The target is an EthD domain-containing protein from Bacillales: MAKFIVLYEEPNDKDGFEKHYMDVHIPLVNELPDIKRTSLDRVVNADNAKSAFYLHVEIEYEDLATLNASLSSPAGQKVKEDAVNLAPFLQAPPQILITD

The starting antibody Fv, numbered sequentially along each chain: VH: QVQLQESGPGLVKPSETLSLTCAVSGYSISNGYLWGWIRQPPGKGLEWIGSIYYTGSAYYNPSLKSRVTISVDTSKNQFSLKLSSVTAADTAVYYCAGAEVLGQSKLNWGQGTLVTVSS VL: QSVLTQPPSVSAAPGQKVTISCSGSSSNIGKRGVSWYQQLPGTAPKLLIYDNDERASGIPDRFSGSKSGTSATLGITGLQTGDEADYYCGTSEKNTVGVFGGGTKLEIK

A model of the two together, with the target as the first chain:
């Protein structure tokens, strides 16, 4: 089991982030091949965190090879390209973790 | 924990507008779900009517698109369905539903409400 | 007219096992999670399986799901008379809350 994890810090434009994220980014993420499971969780509290975290997204795959193939696919490229469109709403780039 | 409850008239006259509201409880309507309406005519299968993000972006079954409007009221934690120019063919059990915006394979269903279109 | 294809009916005796197939496309089952619902007469659909093979809370392990390519299967073992119902597969497509099969009537004989 491998996971692609994205942590967003508090956006500087919450309404703009939410509209683009839900209307554009999420539909692109749902086109990624071979996803096993997903979660989207809003951060309500973070003890000992260095950042004001806002949103945690997790995409689970069967294994790391499947994860890498999915992210390298044409659908994965579209998700990466759309991350540029989120940047104006964010104070910092999202933090990305890959676990296996 | 997400609970959905339909409300609205159970009887609608032909040519009038069917209007239903879904009250969402145990979860904020703007948190991370795609909301929508599904119907089931008597003795038939399930038909998707339309969906809406809390942002107001709505999507409809092409077969119904000219007659359907779905809207959201975040201040009341509710969303709604209007289906215009109804006929007897629109008699069905109407369900409101919600699914997590990622994956969208797990639906939370309301209890359903029968709407009969009759003179 | 259903987007997903299911057999219209299946039957088996109490205690036996049955499988119900669901066929879709690359735009739905091929990349989205599959769910299965049980609908007893006069009731709302009840979630049995989600994310292809995850049982919903309170669903016994005699219900199982699997997915391969653009097809999915619901398996039911140890059939009981209370299992007589309509069974629907569902998934999603872009911006939908549900894309459904036509339903399969399970008869216990």
């Amino acid at each position: 089991m491998a996971k692609f994890i994205v942590l967003y810090e508090e956006p500087n434009d919450k309404d703009g982030f939410e509209k683009h994220y839900m209307d554009v980014h999420i539909p692109l993420v749902n086109e990624l091949p071979d996803i096993k499971r997903t979660s989207l969780d809003r951060v309500v509290n973070a003890d000992n965190a260095k950042s004001a975290f806002y949103l945690h997204v997790e995409i689970e795959y069967e294994d790391l090879a499947t994860l890498n193939a999915s992210l390298s696919s044409p659908a994965g490229q579209k998700v990466k390209e759309d991350a540029v469109n989120l940047a104006p709403f964010l104070q910092a780039p999202p933090q990305i973790l890959i676990t296996d | 924990q997400v609970q959905l409850q339909e409300s609205g008239p159970g009887l609608v006259k032909p040519s009038e507008t069917l209007s239903l509201t879904c009250a969402v409880s145990g979860y904020s309507i703007s948190n991370g779900y795609l909301w929508g309406w599904i119907r089931q005519p008597p003795g038939k299968g399930l038909e998707w009517i339309g969906s809406i993000y809390y942002t107001g972006s709505a999507y409809y079954n092409p077969s119904l698109k000219s007659r359907v409007t779905i809207s959201v009221d975040t201040s009341k934690n509710q969303f709604s369905l209007k289906l215009s120019s109804v006929t007897a063919a629109d008699t069905a059990v109407y369900y409101c539903a919600g699914a997590e915006v990622l994956g969208q394979s797990k639906l939370n269903w309301g209890q359903g409400t029968l709407v009969t279109v009759s003179s | 007219q259903s987007v997903l294809t299911q057999p219209p009916s299946v039957s088996a005796a109490p205690g036996q096992k049955v499988t119900i197939s669901c066929s879709g496309s690359s735009s739905n089952i091929g990349k989205r999670g599959v769910s299965w619902y049980q609908q007893l007469p006069g009731t709302a659909p009840k979630l049995l399986i989600y994310d292809n093979d995850e049982r919903a809370s309170g669903i016994p392990d005699r219900f199982s799901g699997s997915k391969s390519g653009t097809s999915a299967t619901l398996g039911i073992t140890g059939l009981q008379t209370g299992d007589e119902a309509d069974y629907y597969c569902g998934t999603s497509e872009k911006n939908t809350v549900g894309v459904f099969g036509g339903g399969t009537k399970l008869e216990i004989k």

All structures and outcomes here were computed, and none was measured in a laboratory.

## Heavy G103T

Heavy G103T, in CDR-H3, scored below the starting design, which remained the incumbent. Neither was placed reliably on the target, so contacts could not explain the difference.

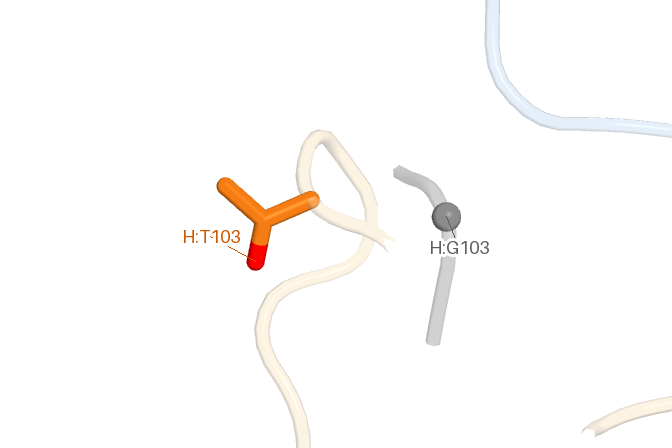
Heavy G103T, with no target residue near enough to draw; close-ups show old side chains in gray, new ones in orange and target residues in blue. In every panel, a dashed line is a polar contact in that particular model; the text counts only contacts that most of the models share.

## Heavy G103P and light R32H

Pairing heavy G103P with light R32H, in CDR-L1, gave a predicted loss. The binding position remained uncertain, and neither mutation could be singled out.

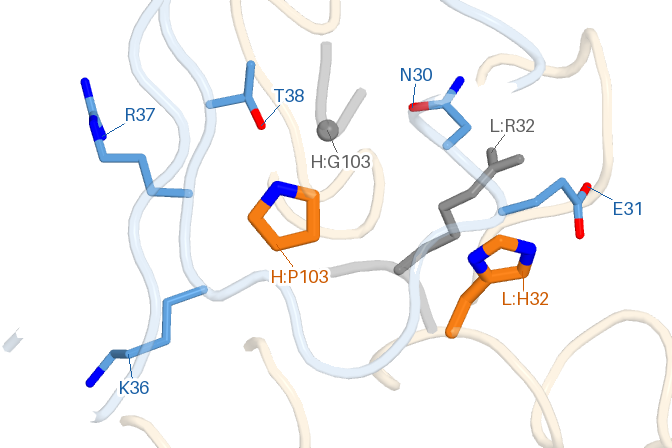
Heavy G103P/light R32H with target Asn30, Glu31 and Arg37.

## Heavy G32Y

Heavy G32Y, in CDR-H1, brought a predicted gain and became the incumbent. A credible pose emerged, with the tyrosine hydrogen bonding to target Glu18 and resting against Tyr21, Met22, Leu40, Arg42 and Leu55. A large ring with a polar tip probably anchored this partly hydrophobic patch as glycine could not.

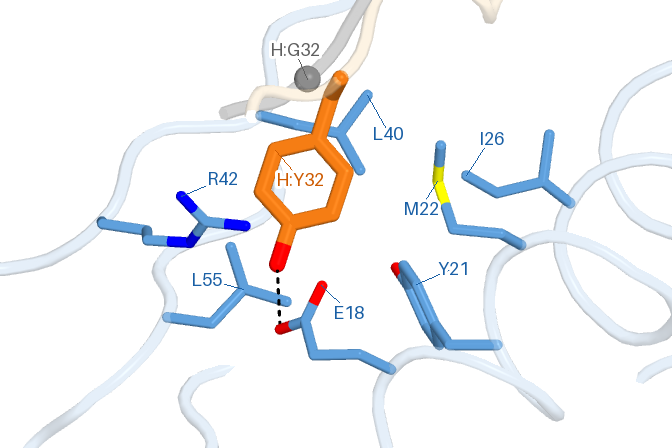
Heavy G32Y with target Glu18, Tyr21, Met22, Leu40, Arg42 and Leu55.

## Heavy N31S/Y53P

Heavy N31S/Y53P scored far above the incumbent and replaced it. Ser31 grazed target Met22 and Arg42, as asparagine had, and Pro53 in CDR-H2 kept the tyrosine's contact with Met22. Light Lys94 lost its packing against target Pro27. These contacts did not explain the gain. Proline may have stiffened the loop favorably, but neither mutation was tested alone.

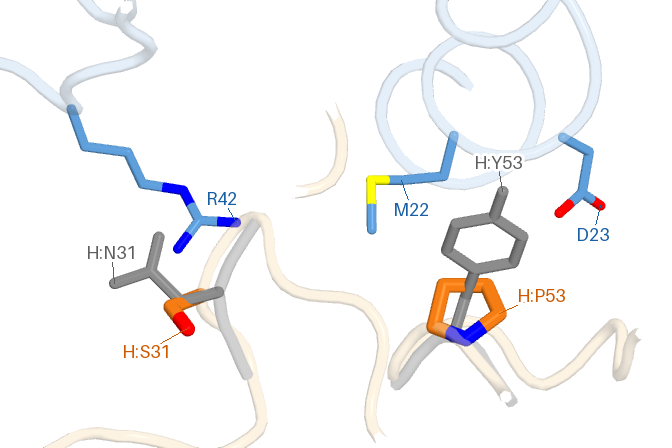
Heavy N31S/Y53P with target Met22, Asp23 and Arg42.

## Heavy Y32I and light K31H

Heavy Y32I with light K31H was predicted to diminish binding sharply. Isoleucine still reached target Met22, Leu40 and Arg42 and added Asp41, but lost the hydrogen bonds to Glu18 and Arg42 and the packing against Tyr21 and Leu55. Light His31 lay against target Pro33, giving up the lysine's salt bridge to Glu31. Either loss could have mattered, and a new hydrogen bond from heavy Thr55 to target Asp23 did not compensate.

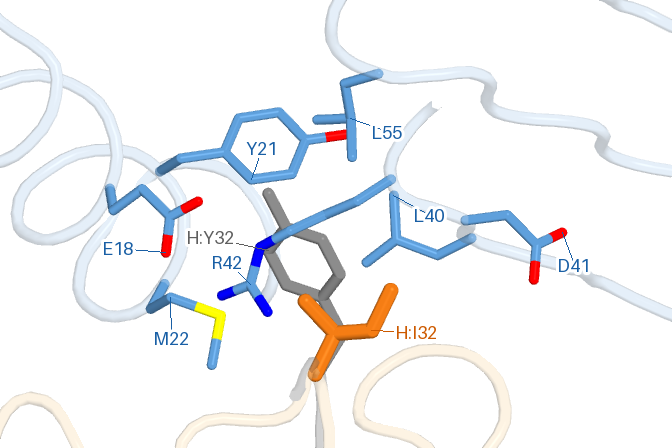
Heavy Y32I with target Glu18, Tyr21, Met22, Leu40, Arg42 and Leu55.

## Heavy L102R

Heavy L102R, in CDR-H3, was predicted to be harmful. Leucine had nestled among target Ile26, Val29, Thr38 and Leu40, whereas arginine retained only Thr38. Target Asn30 also lost its backbone hydrogen bond with heavy Gly103 and its packing with light Arg32. The charged side chain probably suited this hydrophobic patch poorly and disturbed its neighbors.

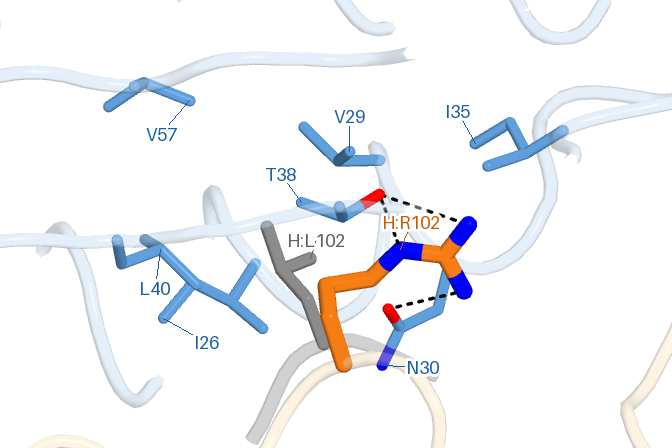
Heavy L102R with target Ile26, Val29, Asn30, Thr38 and Leu40.

## Heavy L107I and light E54D

Heavy L107I together with light E54D was predicted to boost binding, and both were carried forward. Neither residue at heavy 107 made lasting contact with the target. In CDR-L2, the shorter aspartate kept the salt bridge to target Arg37 but no longer packed against it, while heavy Tyr32 drew away from target Tyr21. The contacts left the gain unexplained.

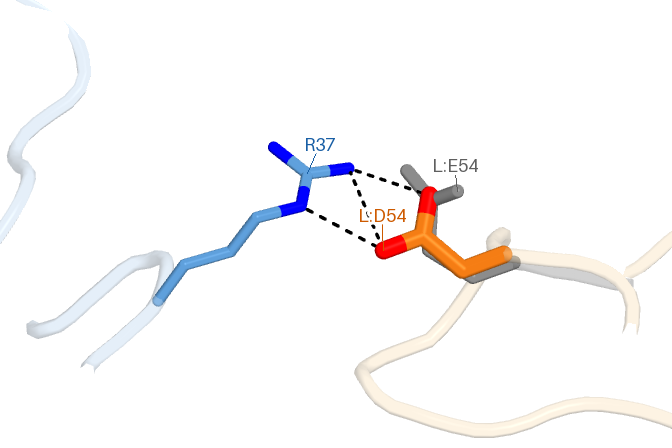
Light E54D with target Arg37.

## Light K94A

Light K94A, in CDR-L3, was predicted to be harmless but no improvement, so the incumbent stayed. Lysine and alanine both merely brushed target Glu31, and light Asn95 picked up contact with target Pro27. The lysine apparently contributed little.

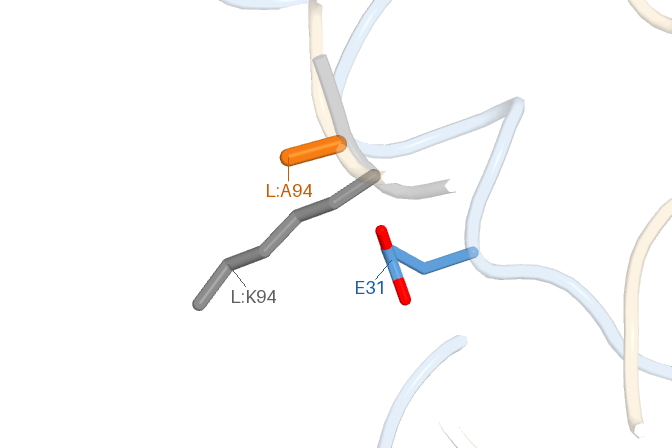
Light K94A with target Glu31.

## Heavy Y54E

Heavy Y54E, in CDR-H2, produced a large predicted loss. Tyrosine had lain against target Glu18 and hydrogen bonded to it, while glutamate made no stable contact. Heavy Ser30 lost its backbone hydrogen bond to target Arg42, and heavy Thr55 left target Lys19 and Met22, although heavy Ser57 gained a backbone hydrogen bond to target Asp23. Removing the ring likely unsettled the area, perhaps compounded by repulsion from Glu18.

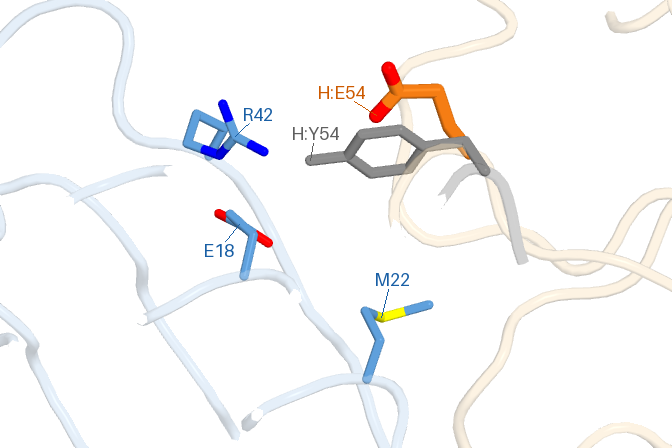
Heavy Y54E with target Glu18, Met22 and Arg42.

## Heavy Y33F/Y54R

Heavy Y33F/Y54R scored far below the incumbent. Phe33 lost the tyrosine's marginal contact with target Met22. Arg54 formed a salt bridge with target Glu18 and leaned on Met22, but heavy Ser30 and Tyr32 lost their hydrogen bonds to target Arg42. Although Y33F may have contributed, complementary charge seemed a poor substitute for the ring at 54.

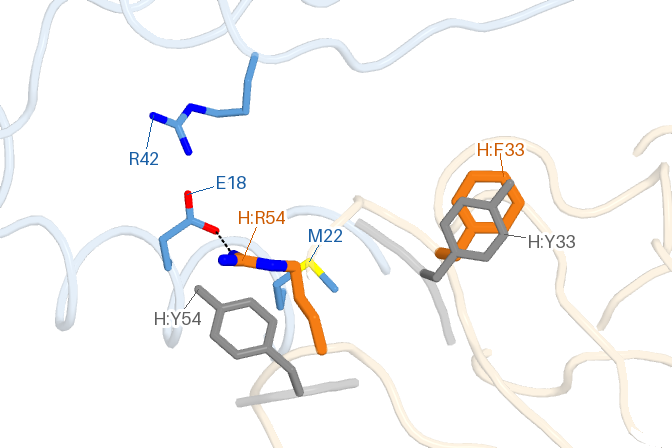
Heavy Y33F/Y54R with target Glu18, Met22 and Arg42.

## Heavy S31R/Y32N

For heavy S31R/Y32N, the result was a predicted loss. Asn32 hydrogen bonded to target Arg42 and the Leu40 backbone but lacked the tyrosine's reach to Glu18, Met22 and Leu55. Arg31 gained a backbone hydrogen bond to target Arg42 as heavy Ser30 lost its own, and brought like charges together. Reduced packing and repulsion were both plausible causes.

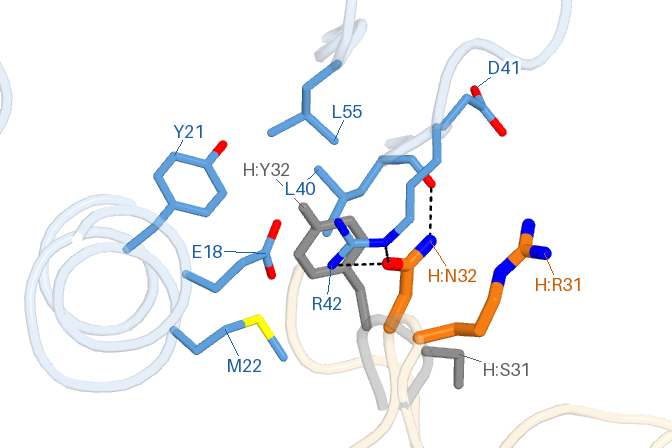
Heavy S31R/Y32N with target Glu18, Met22, Leu40, Arg42 and Leu55.

## Light D54G

Light D54G scored about level with the incumbent and was not adopted. The salt bridge to target Arg37 disappeared, while heavy Tyr32 regained contact with target Tyr21. The bridge therefore seemed dispensable, as ion pairs exposed to water often are.

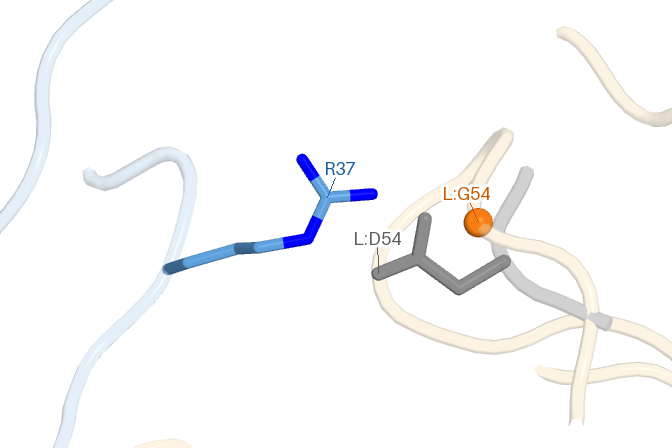
Light D54G with target Arg37.

## Heavy Y54N/G103Q

Heavy Y54N/G103Q was predicted to be very harmful. Asn54 lost hold of target Glu18, and heavy Thr55 again left target Lys19 and Met22. Gln103 lacked glycine's backbone hydrogen bond to target Asn30, and light Arg32 lost its bond to the Asn30 backbone. New contacts elsewhere did not offset this. Both sites suffered, so the variant could not apportion the blame.

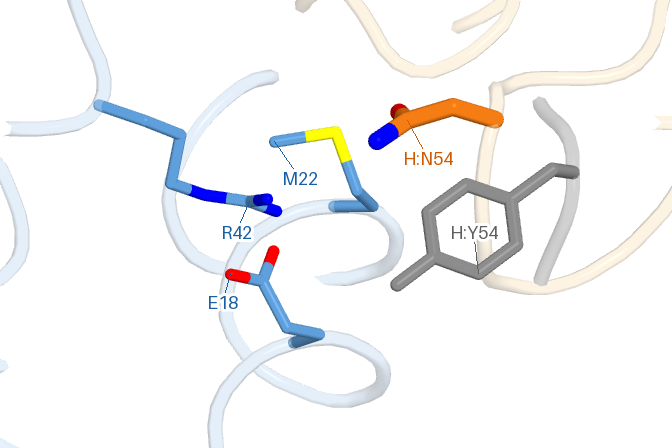
Heavy Y54N with target Glu18, Met22 and Arg42.

## Heavy Y59H

Heavy Y59H, in CDR-H2, left predicted binding essentially unchanged, and the incumbent stood. Tyrosine had only skimmed target Met22, Asp23 and Pro27, so histidine's lack of lasting contact presumably cost little.

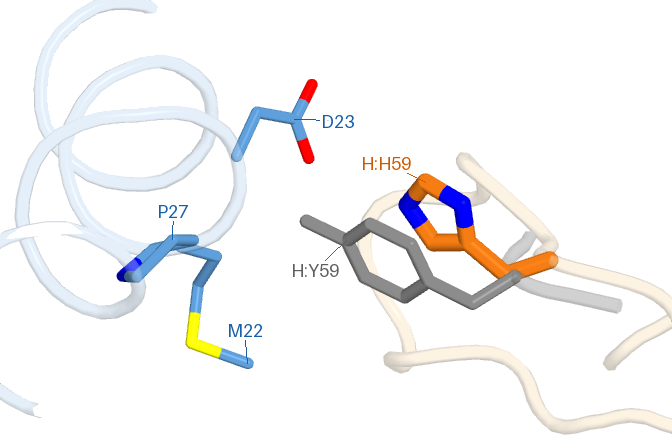
Heavy Y59H with target Met22, Asp23 and Pro27.

## Heavy L34Y

Heavy L34Y, in CDR-H1, was predicted to be helpful and became the incumbent. Leucine had made no persistent contact, whereas tyrosine just reached target Met22, Ile26 and Pro27. The ring may have filled space beside this hydrophobic surface or supported neighboring loops, though such faint contacts made either explanation tentative.

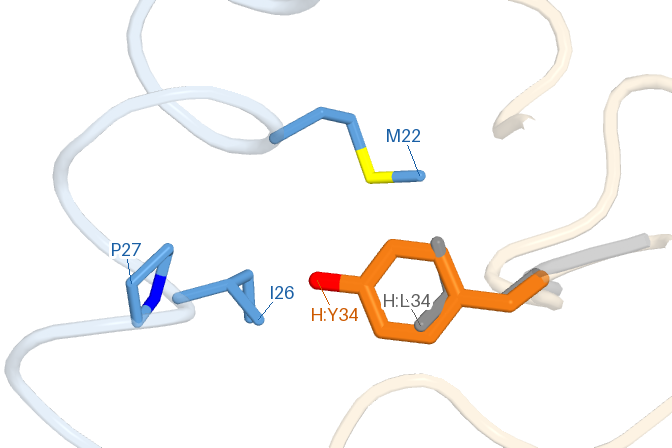
Heavy L34Y with target Met22, Ile26 and Pro27.

## Heavy S31G/P53D

Heavy S31G/P53D led to a large predicted loss. Gly31, like serine, sat at the fringe of target Arg42. Asp53 kept contact with target Met22 but placed a negative charge near Asp23. Heavy Tyr54 gained a hydrogen bond to target Arg42, while light Arg32 lost its bond to the target Asn30 backbone. Repulsion and looser loops were possible causes, but this variant could not separate them.

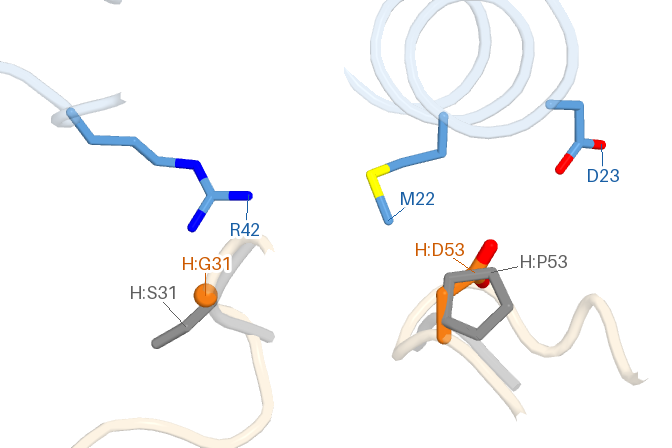
Heavy S31G/P53D with target Met22, Asp23 and Arg42.

## What the predictions favor

The best design carried heavy N31S/G32Y/L34Y/Y53P/L107I and light E54D, and it scored far above the start, with a confidently modelled interface: VH: QVQLQESGPGLVKPSETLSLTCAVSGYSISSYYYWGWIRQPPGKGLEWIGSIPYTGSAYYNPSLKSRVTISVDTSKNQFSLKLSSVTAADTAVYYCAGAEVLGQSKINWGQGTLVTVSS VL: QSVLTQPPSVSAAPGQKVTISCSGSSSNIGKRGVSWYQQLPGTAPKLLIYDNDDRASGIPDRFSGSKSGTSATLGITGLQTGDEADYYCGTSEKNTVGVFGGGTKLEIK

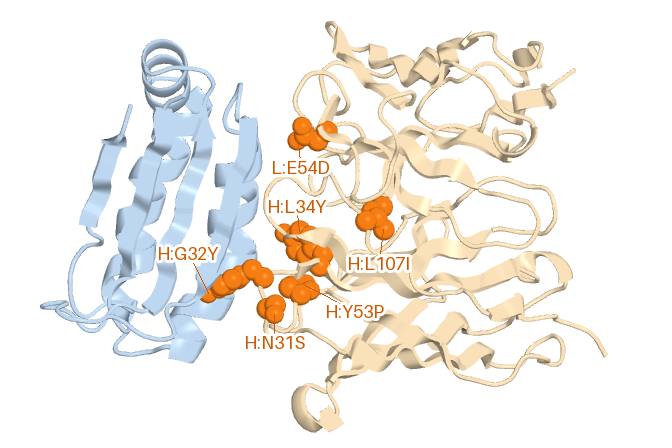
The final complex, with the target pale blue, the binder pale orange and side chains that differ from the start as orange spheres.

The predictions favored tyrosine at heavy 32, covering target Tyr21, Met22, Leu40 and Leu55 while hydrogen bonding to Glu18 and Arg42, and tyrosine at heavy 54 against Glu18. They also favored hydrophobic leucine at heavy 102, among target Ile26, Val29, Thr38 and Leu40, and tyrosine over leucine at heavy 34.

Around this core, heavy Pro53, Thr55 and Val101 lay against target Met22, and heavy Ser57 hydrogen bonded to target Lys19 and Asp23. Backbone hydrogen bonds linked heavy Ser30 to target Arg42, and heavy Val101 and Gly103 to target Asn30. Positively charged light Lys31 and Arg32 paired with target Glu31. None of these was isolated in a variant with a reliable pose. Light 54, light 94 and heavy 59 tolerated the substitutions tried.

The predictions argued against replacing the tyrosine at heavy 32 or 54, or putting arginine at heavy 102. Less certainly, they discouraged replacing heavy Gly103, or placing an acid near target Asp23 or a base near target Arg42.